The binder covers an extended strand at the N-terminus of a DUF4440 domain-containing protein from Actinomycetes, along with the loop and helix that follow it.

Target sequence: MTTISARGSGTDGDPQVAGALAAERATLSPACRADADRLRRFLAPDFHEFGASGAEVRYEGTAERVAAYTDPDGEPIRTEHMRGTRLADGLVMVKYTAYIGGRRSHHTSLWRRVGPGHRQMFHHQGTPTGPP

The binder is a 71-residue miniprotein with four strands and a helix.

Starting sequence: DNYRTRGYDVTHDGEDYDVSYIIGRERDSAFIRIRDARGEADYYAVEEDEGGPNLDDEEAERLIRRILRRR

In silico complex, binder last:
Amino acid sequence: MTTISARGSGTDGDPQVAGALAAERATLSPACRADADRLRRFLAPDFHEFGASGAEVRYEGTAERVAAYTDPDGEPIRTEHMRGTRLADGLVMVKYTAYIGGRRSHHTSLWRRVGPGHRQMFHHQGTPTGPP
Amino acid sequence: DNYRTRGYDVTHDGEDYDVSYIIGRERDSAFIRIRDARGEADYYAVEEDEGGPNLDDEEAERLIRRILRRR
Repeated sequence: MTTISARGSGTDGDPQVAGALAAERATLSPACRADADRLRRFLAPDFHEFGASGAEVRYEGTAERVAAYTDPDGEPIRTEHMRGTRLADGLVMVKYTAYIGGRRSHHTSLWRRVGPGHRQMFHHQGTPTGPP
Repeated sequence: DNYRTRGYDVTHDGEDYDVSYIIGRERDSAFIRIRDARGEADYYAVEEDEGGPNLDDEEAERLIRRILRRR
């Protein structure tokens, strides 16, 4: 059950940070991850990742591989403490903790603005956390 | 410069959220920000086929309900 009450208009926050946080959330969603065309649009041609497993991941073939493995109706990736920092105009760092397959890892992404309302991830790192 | 916002007080399945419909300064982007009671915020882009920066309150509220159902 949902109730919604409008509060009114205002101004707040940093649009570049908001945009990067929305982009990160989208790339974590099953709907996006299951759709190679959609996911590919979020990745820069120079995208590079050191994954939590230690694997290196690059732009070529990544969106297709992720889509092949992703159930569009699958469980969303749970995250905590997602926040962003504008490092420079058009450059945002996003950090968060994610729970994937019952495993916890810390993540850092770098997003570069490539047009109005459009940005691409060019760096991602996953770091597993040890047992608590 | 700051973005324009329209705020909504939301209760969904017994949880309270501070939700904002955020419109980019040049109306070239729009987002829904959902902040939970712990202060954790998630951002969702509002795509052009969902109305982008052009939603009124009723349309924004329908989109917010849709997003919350899918979380």

All structures and binding outcomes here come from computational prediction, not from measurement. Each step mutates the baseline, the best binder so far.

## Step 1: Ser29

Problem: Ser29, on the binder's third strand, has no steady target contact. What does Ser29 to Glu do?

Solution: It brings a large predicted gain and becomes the baseline. Glu29 forms a salt bridge with target Arg119 and rests against Gly117, so the added charge pairing probably helps.

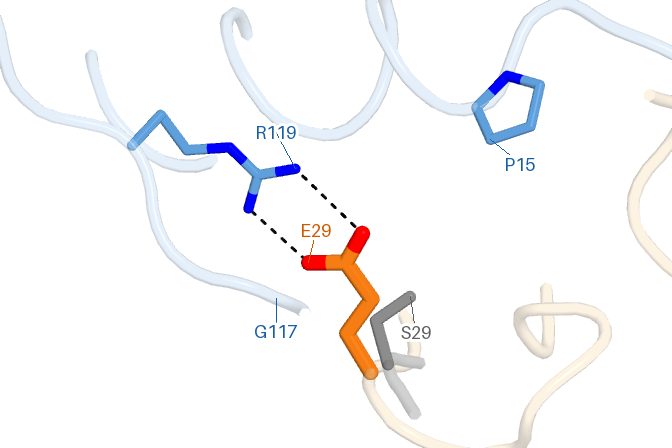
Ser29 to Glu, with the old side chain gray, the new one orange, and target Pro15, Gly117 and Arg119 blue. The close-ups each come from a single predicted structure, whose polar contacts are dashed; the text counts only contacts that most of the models share.

## Step 2: Arg65

Problem: Arg65, in the binder's helix, touches target Thr2 and Ile4 and hydrogen-bonds to the Thr2 backbone. How does Arg65 to Lys fare?

Solution: Predicted binding is essentially unchanged, and the baseline stays. Lysine touches both residues without the hydrogen bond, which therefore seems dispensable.

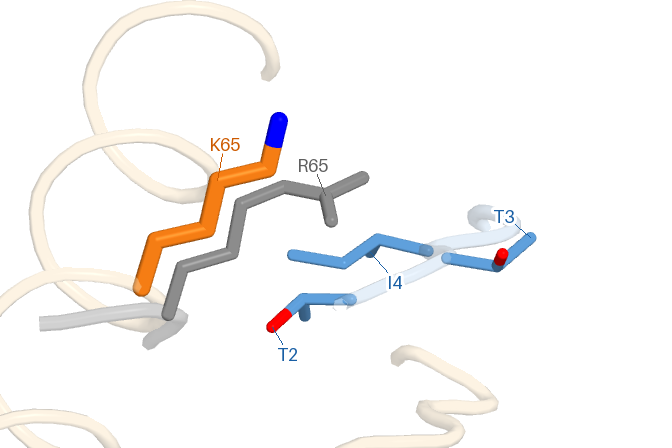
Arg65 to Lys, beside target Thr2, Thr3 and Ile4.

## Step 3: Asp9 and Gly24

Problem: First-strand Asp9 pairs with the target's Ser5 backbone and salt-bridges to Arg7, while second-strand Gly24 has no steady contact. What follows from Asp9 to Ser with Gly24 to Asp?

Solution: The pair is predicted to improve binding and is carried forward. Ser9 keeps the backbone pairing and hydrogen-bonds to target Arg7. Binder Asp24 and Ile22 now meet target Pro15, and binder Arg27 reaches target Gln16 and Asp89. These added contacts may explain the gain, but neither mutation can be credited alone.

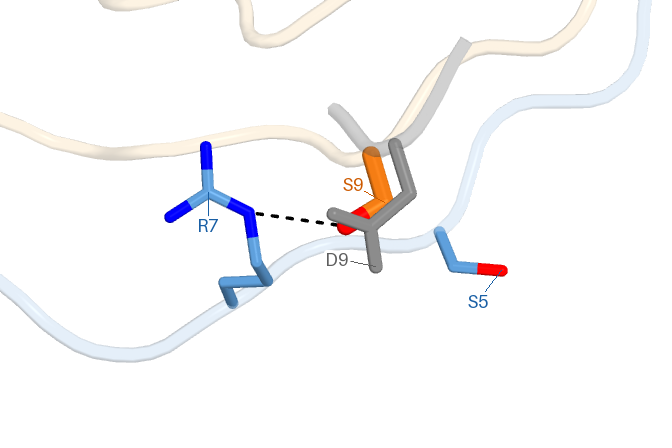
Asp9 to Ser, beside target Ser5 and Arg7.

## Step 4: Gly7

Problem: First-strand Gly7 bonds backbone to backbone with target Arg7. What does Gly7 to Glu change?

Solution: The variant ties in silico and is not kept. Glu7 adds a salt bridge to target Arg7, but the backbones of binder Tyr8 and Val19 lose their bonds to that arginine, perhaps cancelling the benefit.

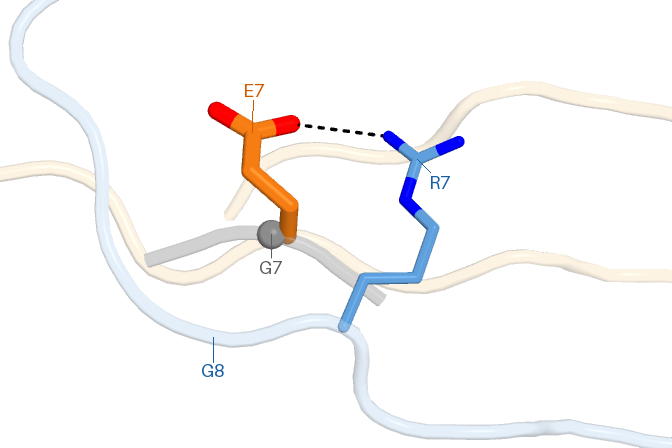
Gly7 to Glu, with target Arg7 and Gly8.

## Step 5: Glu61 and Arg65

Problem: Both helix residues touch target Ile4, and Arg65 also touches target Thr2. How do Glu61 to Asp and Arg65 to Ala fare together?

Solution: Predicted binding holds level, leaving the baseline in place. Asp61 still meets target Ile4, while Ala65 only grazes the target. The long arginine appears unnecessary, though new hydrogen bonds elsewhere may compensate.

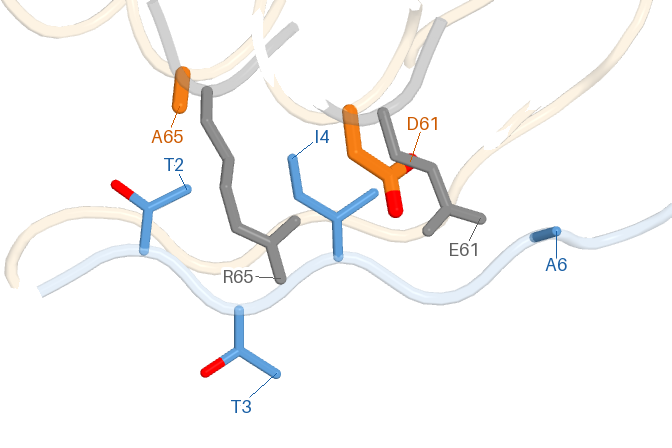
Glu61 to Asp and Arg65 to Ala, near target Thr2 and Ile4.

## Step 6: Asp42 and Glu61

Problem: Fourth-strand Asp42 salt-bridges to target Arg25, and helical Glu61 lies against target Ile4. What about Asp42 to Ala with Glu61 to Leu?

Solution: The result is expected to be a much weaker binder and is dropped. It cannot be placed reliably on the target. Losing the salt bridge is a plausible cause, but the two effects cannot be separated.

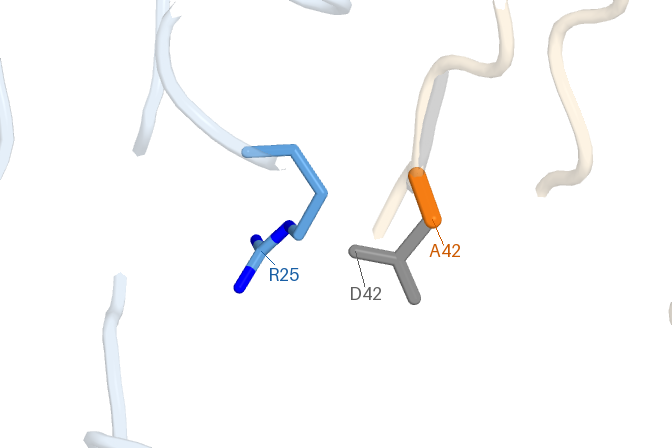
Asp42 to Ala, overlaid on the baseline pose beside target Arg25.

## Step 7: Phe31 and Tyr43

Problem: On the target's helix, third-strand Phe31 covers Pro15, Ala18 and Gly19, while fourth-strand Tyr43 covers Ala18, Leu21 and Ala22. What do Phe31 to Asn and Tyr43 to Glu do?

Solution: They cause a large predicted loss and are discarded. No dependable complex emerges, probably because polar side chains suit this nonpolar surface poorly.

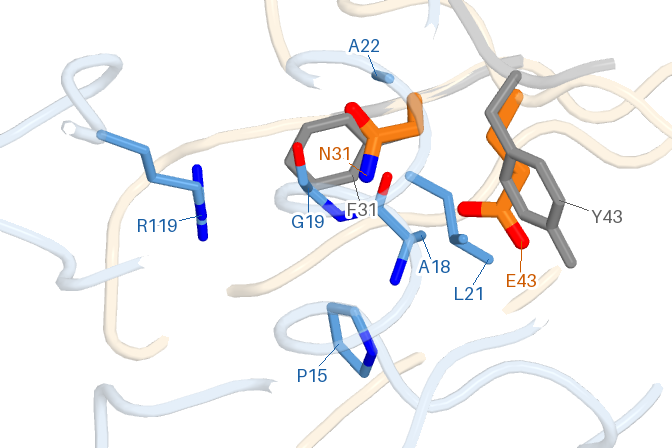
Phe31 to Asn and Tyr43 to Glu, overlaid on the baseline pose near target Pro15, Ala18 and Ala22.

## Step 8: Thr11

Problem: First-strand Thr11 pairs with the backbone of target Thr3. Does Thr11 to Arg matter?

Solution: It makes little computed difference and is not adopted. Arg11 keeps the same pairing, suggesting that this position works mainly through its backbone.

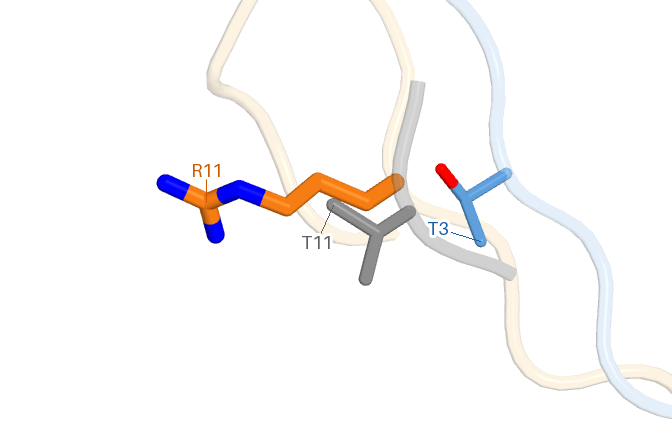
Thr11 to Arg, opposite target Thr3.

## Step 9: Tyr43

Problem: Tyr43 lies over target Ala18, Leu21 and Ala22. How does Tyr43 to Leu compare?

Solution: It underperforms badly in silico, with no reliable binding arrangement, so tyrosine stays. Hydrophobicity alone seems insufficient, and a broad ring may cover the small alanines better than a branched chain.

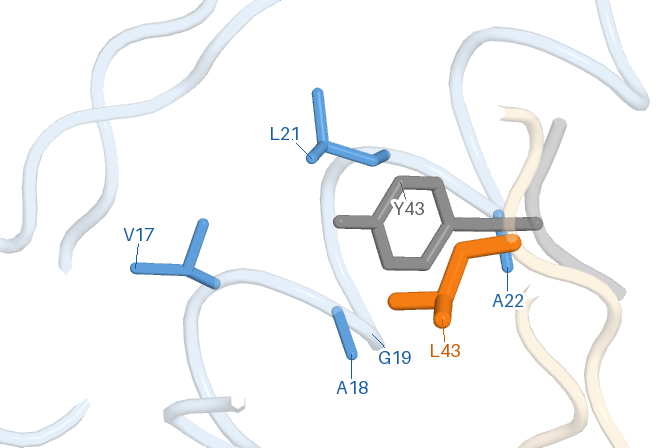
Tyr43 to Leu, overlaid on the baseline pose near target Ala18, Leu21 and Ala22.

## Step 10: Phe31

Problem: Phe31 rests on target Pro15, Ala18 and Gly19. What is the effect of Phe31 to Leu?

Solution: It is predicted to impair binding severely and is rejected. The binder's placement becomes uncertain. Glycine leaves the target's helix backbone exposed, a surface that a flat ring probably fits better than leucine.

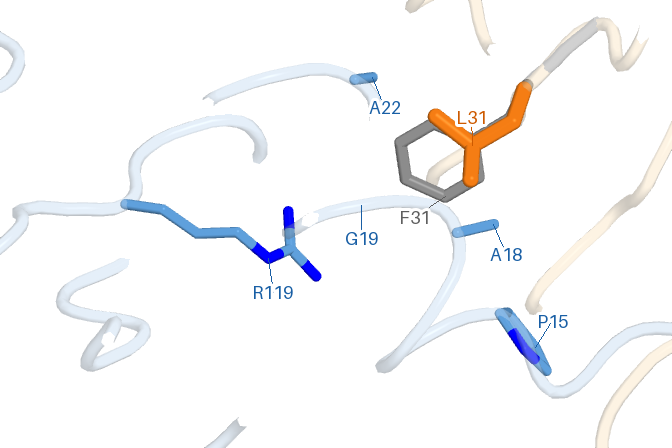
Phe31 to Leu, overlaid on the baseline pose near target Pro15, Ala18 and Gly19.

## Step 11: Tyr8 and Tyr44

Problem: First-strand Tyr8 contacts target Ile4 and Ala6, and its backbone bonds to target Arg7. Fourth-strand Tyr44 only brushes target Ala22. What follows from Tyr8 to Thr with Tyr44 to Ile?

Solution: A large predicted loss rules out the pair, and no trustworthy complex is obtained. Tyr8 has more contact to lose, making it the likelier cause, although neither mutation is tested alone.

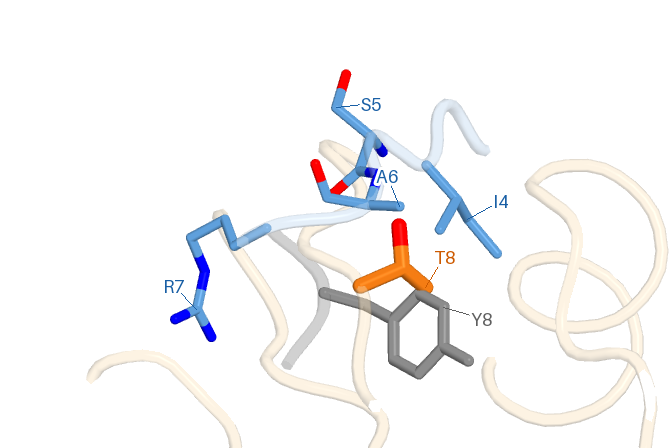
Tyr8 to Thr, overlaid on the baseline pose near target Ile4, Ala6 and Arg7.

## Step 12: Glu29

Problem: In the baseline, Glu29 salt-bridges to target Arg113 and Arg119 and touches Gly117. How does Glu29 to Asp fare?

Solution: It underperforms in silico, so glutamate stays. Asp29 keeps both bridges and hydrogen-bonds to the target's Gly117 backbone. The contacts do not explain the loss, though shorter reach might strain the geometry.

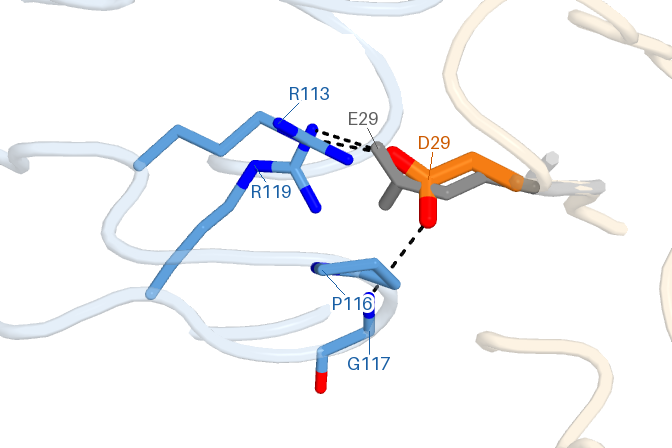
Glu29 to Asp, with target Arg113, Gly117 and Arg119.

## Step 13: Asp57

Problem: Asp57, in the binder's helix, makes only glancing contact with target Ala6. What does Asp57 to Thr do?

Solution: Predicted binding falls sharply, and the baseline stands. Thr57 has no steady target contact, while binder Ile22 loses target Pro15 and binder Arg27 loses target Gln16 and Asp89. An indirect shift in fold or placement is possible, but local contacts offer no explanation.

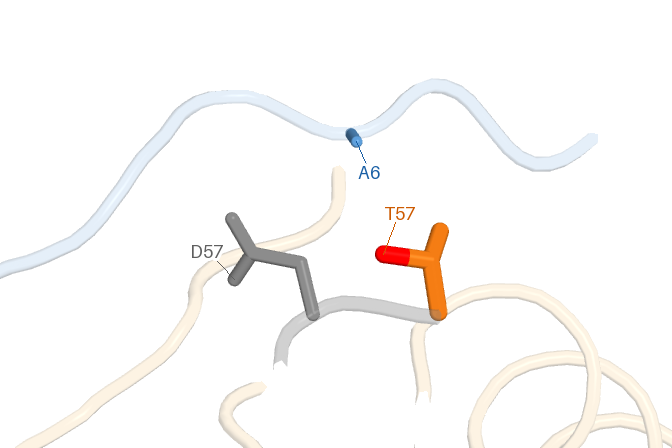
Asp57 to Thr, near target Ala6.

## Step 14: Phe31

Problem: The Phe31 ring faces target Pro15, Ala18 and Gly19. What happens with Phe31 to Arg?

Solution: A far weaker binder is expected, and phenylalanine is retained. The variant finds no convincing position on the target. A flexible, charged side chain probably matches this nonpolar patch poorly.

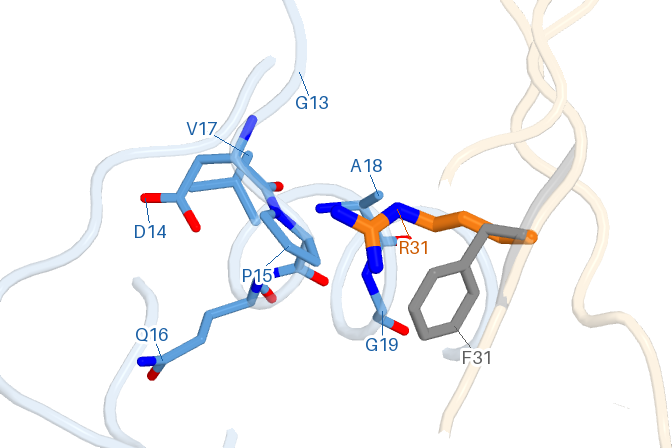
Phe31 to Arg, overlaid on the baseline pose near target Pro15, Ala18 and Gly19.

## Step 15: Arg33

Problem: Third-strand Arg33 forms a salt bridge with target Asp12. How does Arg33 to Tyr compare?

Solution: It is predicted to impair binding and is set aside. Tyr33 leans on target Thr11 instead, and binder Thr5 loses its backbone pairing with target Gly10. The new packing apparently fails to replace the lost polar contacts.

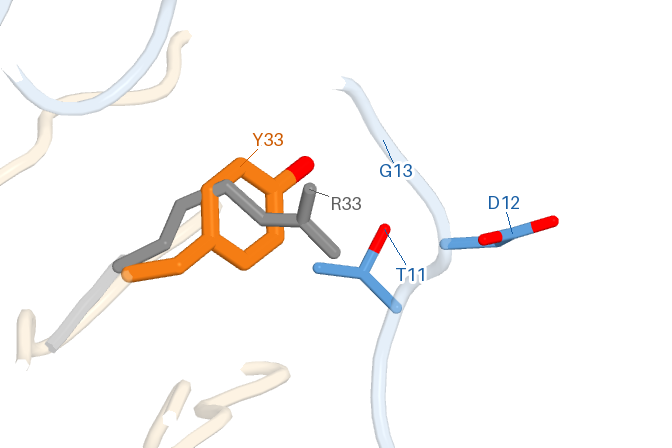
Arg33 to Tyr, beside target Thr11, Asp12 and Gly13.

## Step 16: Asp18 and Phe31

Problem: Second-strand Asp18 salt-bridges to target Arg7, and Phe31 covers the start of the target's helix. What do Asp18 to Ala and Phe31 to Leu do together?

Solution: They give a large predicted loss, without a reliable complex, and are dropped. Phe31 to Leu does this alone in step 10, so the contribution of Asp18 remains unknown.

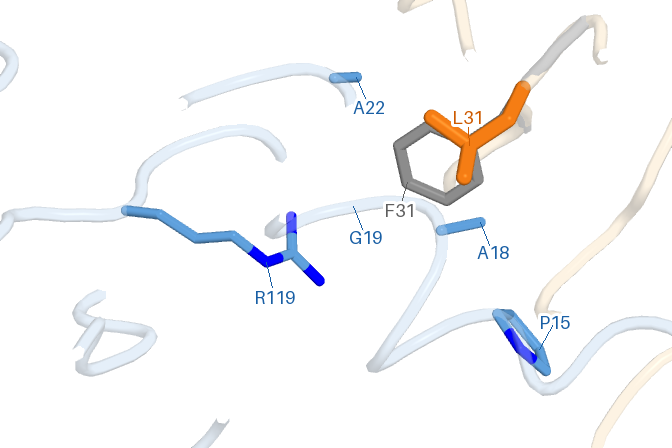
Phe31 to Leu, overlaid on the baseline pose beside target Pro15, Ala18 and Gly19.

## Step 17: Glu29

Problem: Glu29 pairs with target Arg113 and Arg119, next to Gly117. What is the effect of Glu29 to Gln?

Solution: The variant greatly underperforms in silico and is not kept. Gln29 touches target Gly117 and bonds to its backbone, but both salt bridges disappear. Since glutamine is similar in size, the missing charge is the likely cause.

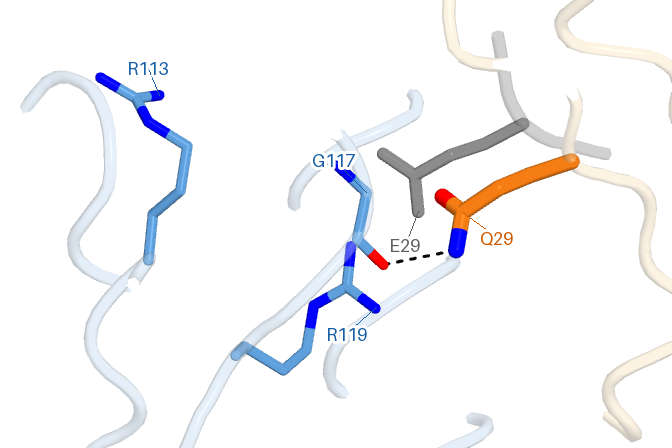
Glu29 to Gln, beside target Arg113, Gly117 and Arg119.

## What the target favors

The best design overall carries Ser29 to Glu, Asp9 to Ser and Gly24 to Asp, and is expected to be a much stronger binder than the start.

Final sequence: DNYRTRGYSVTHDGEDYDVSYIIDRERDEAFIRIRDARGEADYYAVEEDEGGPNLDDEEAERLIRRILRRR

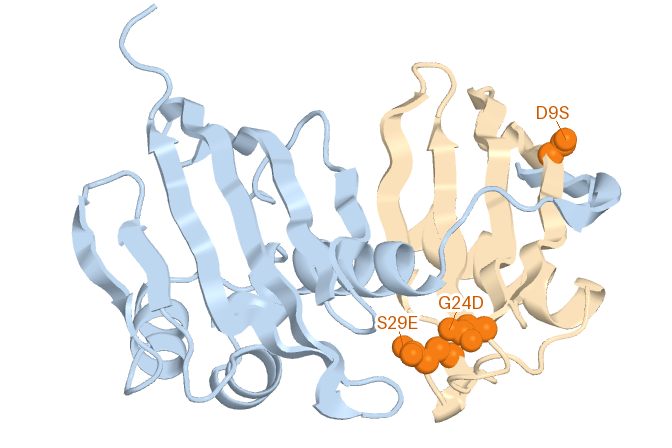
The final complex, with the target pale blue, the binder pale orange and side chains that differ from the start as orange spheres.

The predictions favor a first strand that pairs with the target's N-terminal backbone, plus aromatic rings at binder positions 31 and 43 against the target's helix. At position 29 they favor a negative charge facing target Arg113 and Arg119, with glutamate ahead of aspartate. Arginine is preferred to tyrosine at position 33, opposite target Asp12, and binder Ser9 and Asp24 are favored as a pair.

Binder positions 7, 11 and 65 tolerate the mutations tried. The predictions argue against leucine in place of either ring, arginine at 31, a neutral residue at 29 and threonine at 57. Keeping binder Tyr8 and Asp42 is prudent, though that evidence comes only from paired mutations.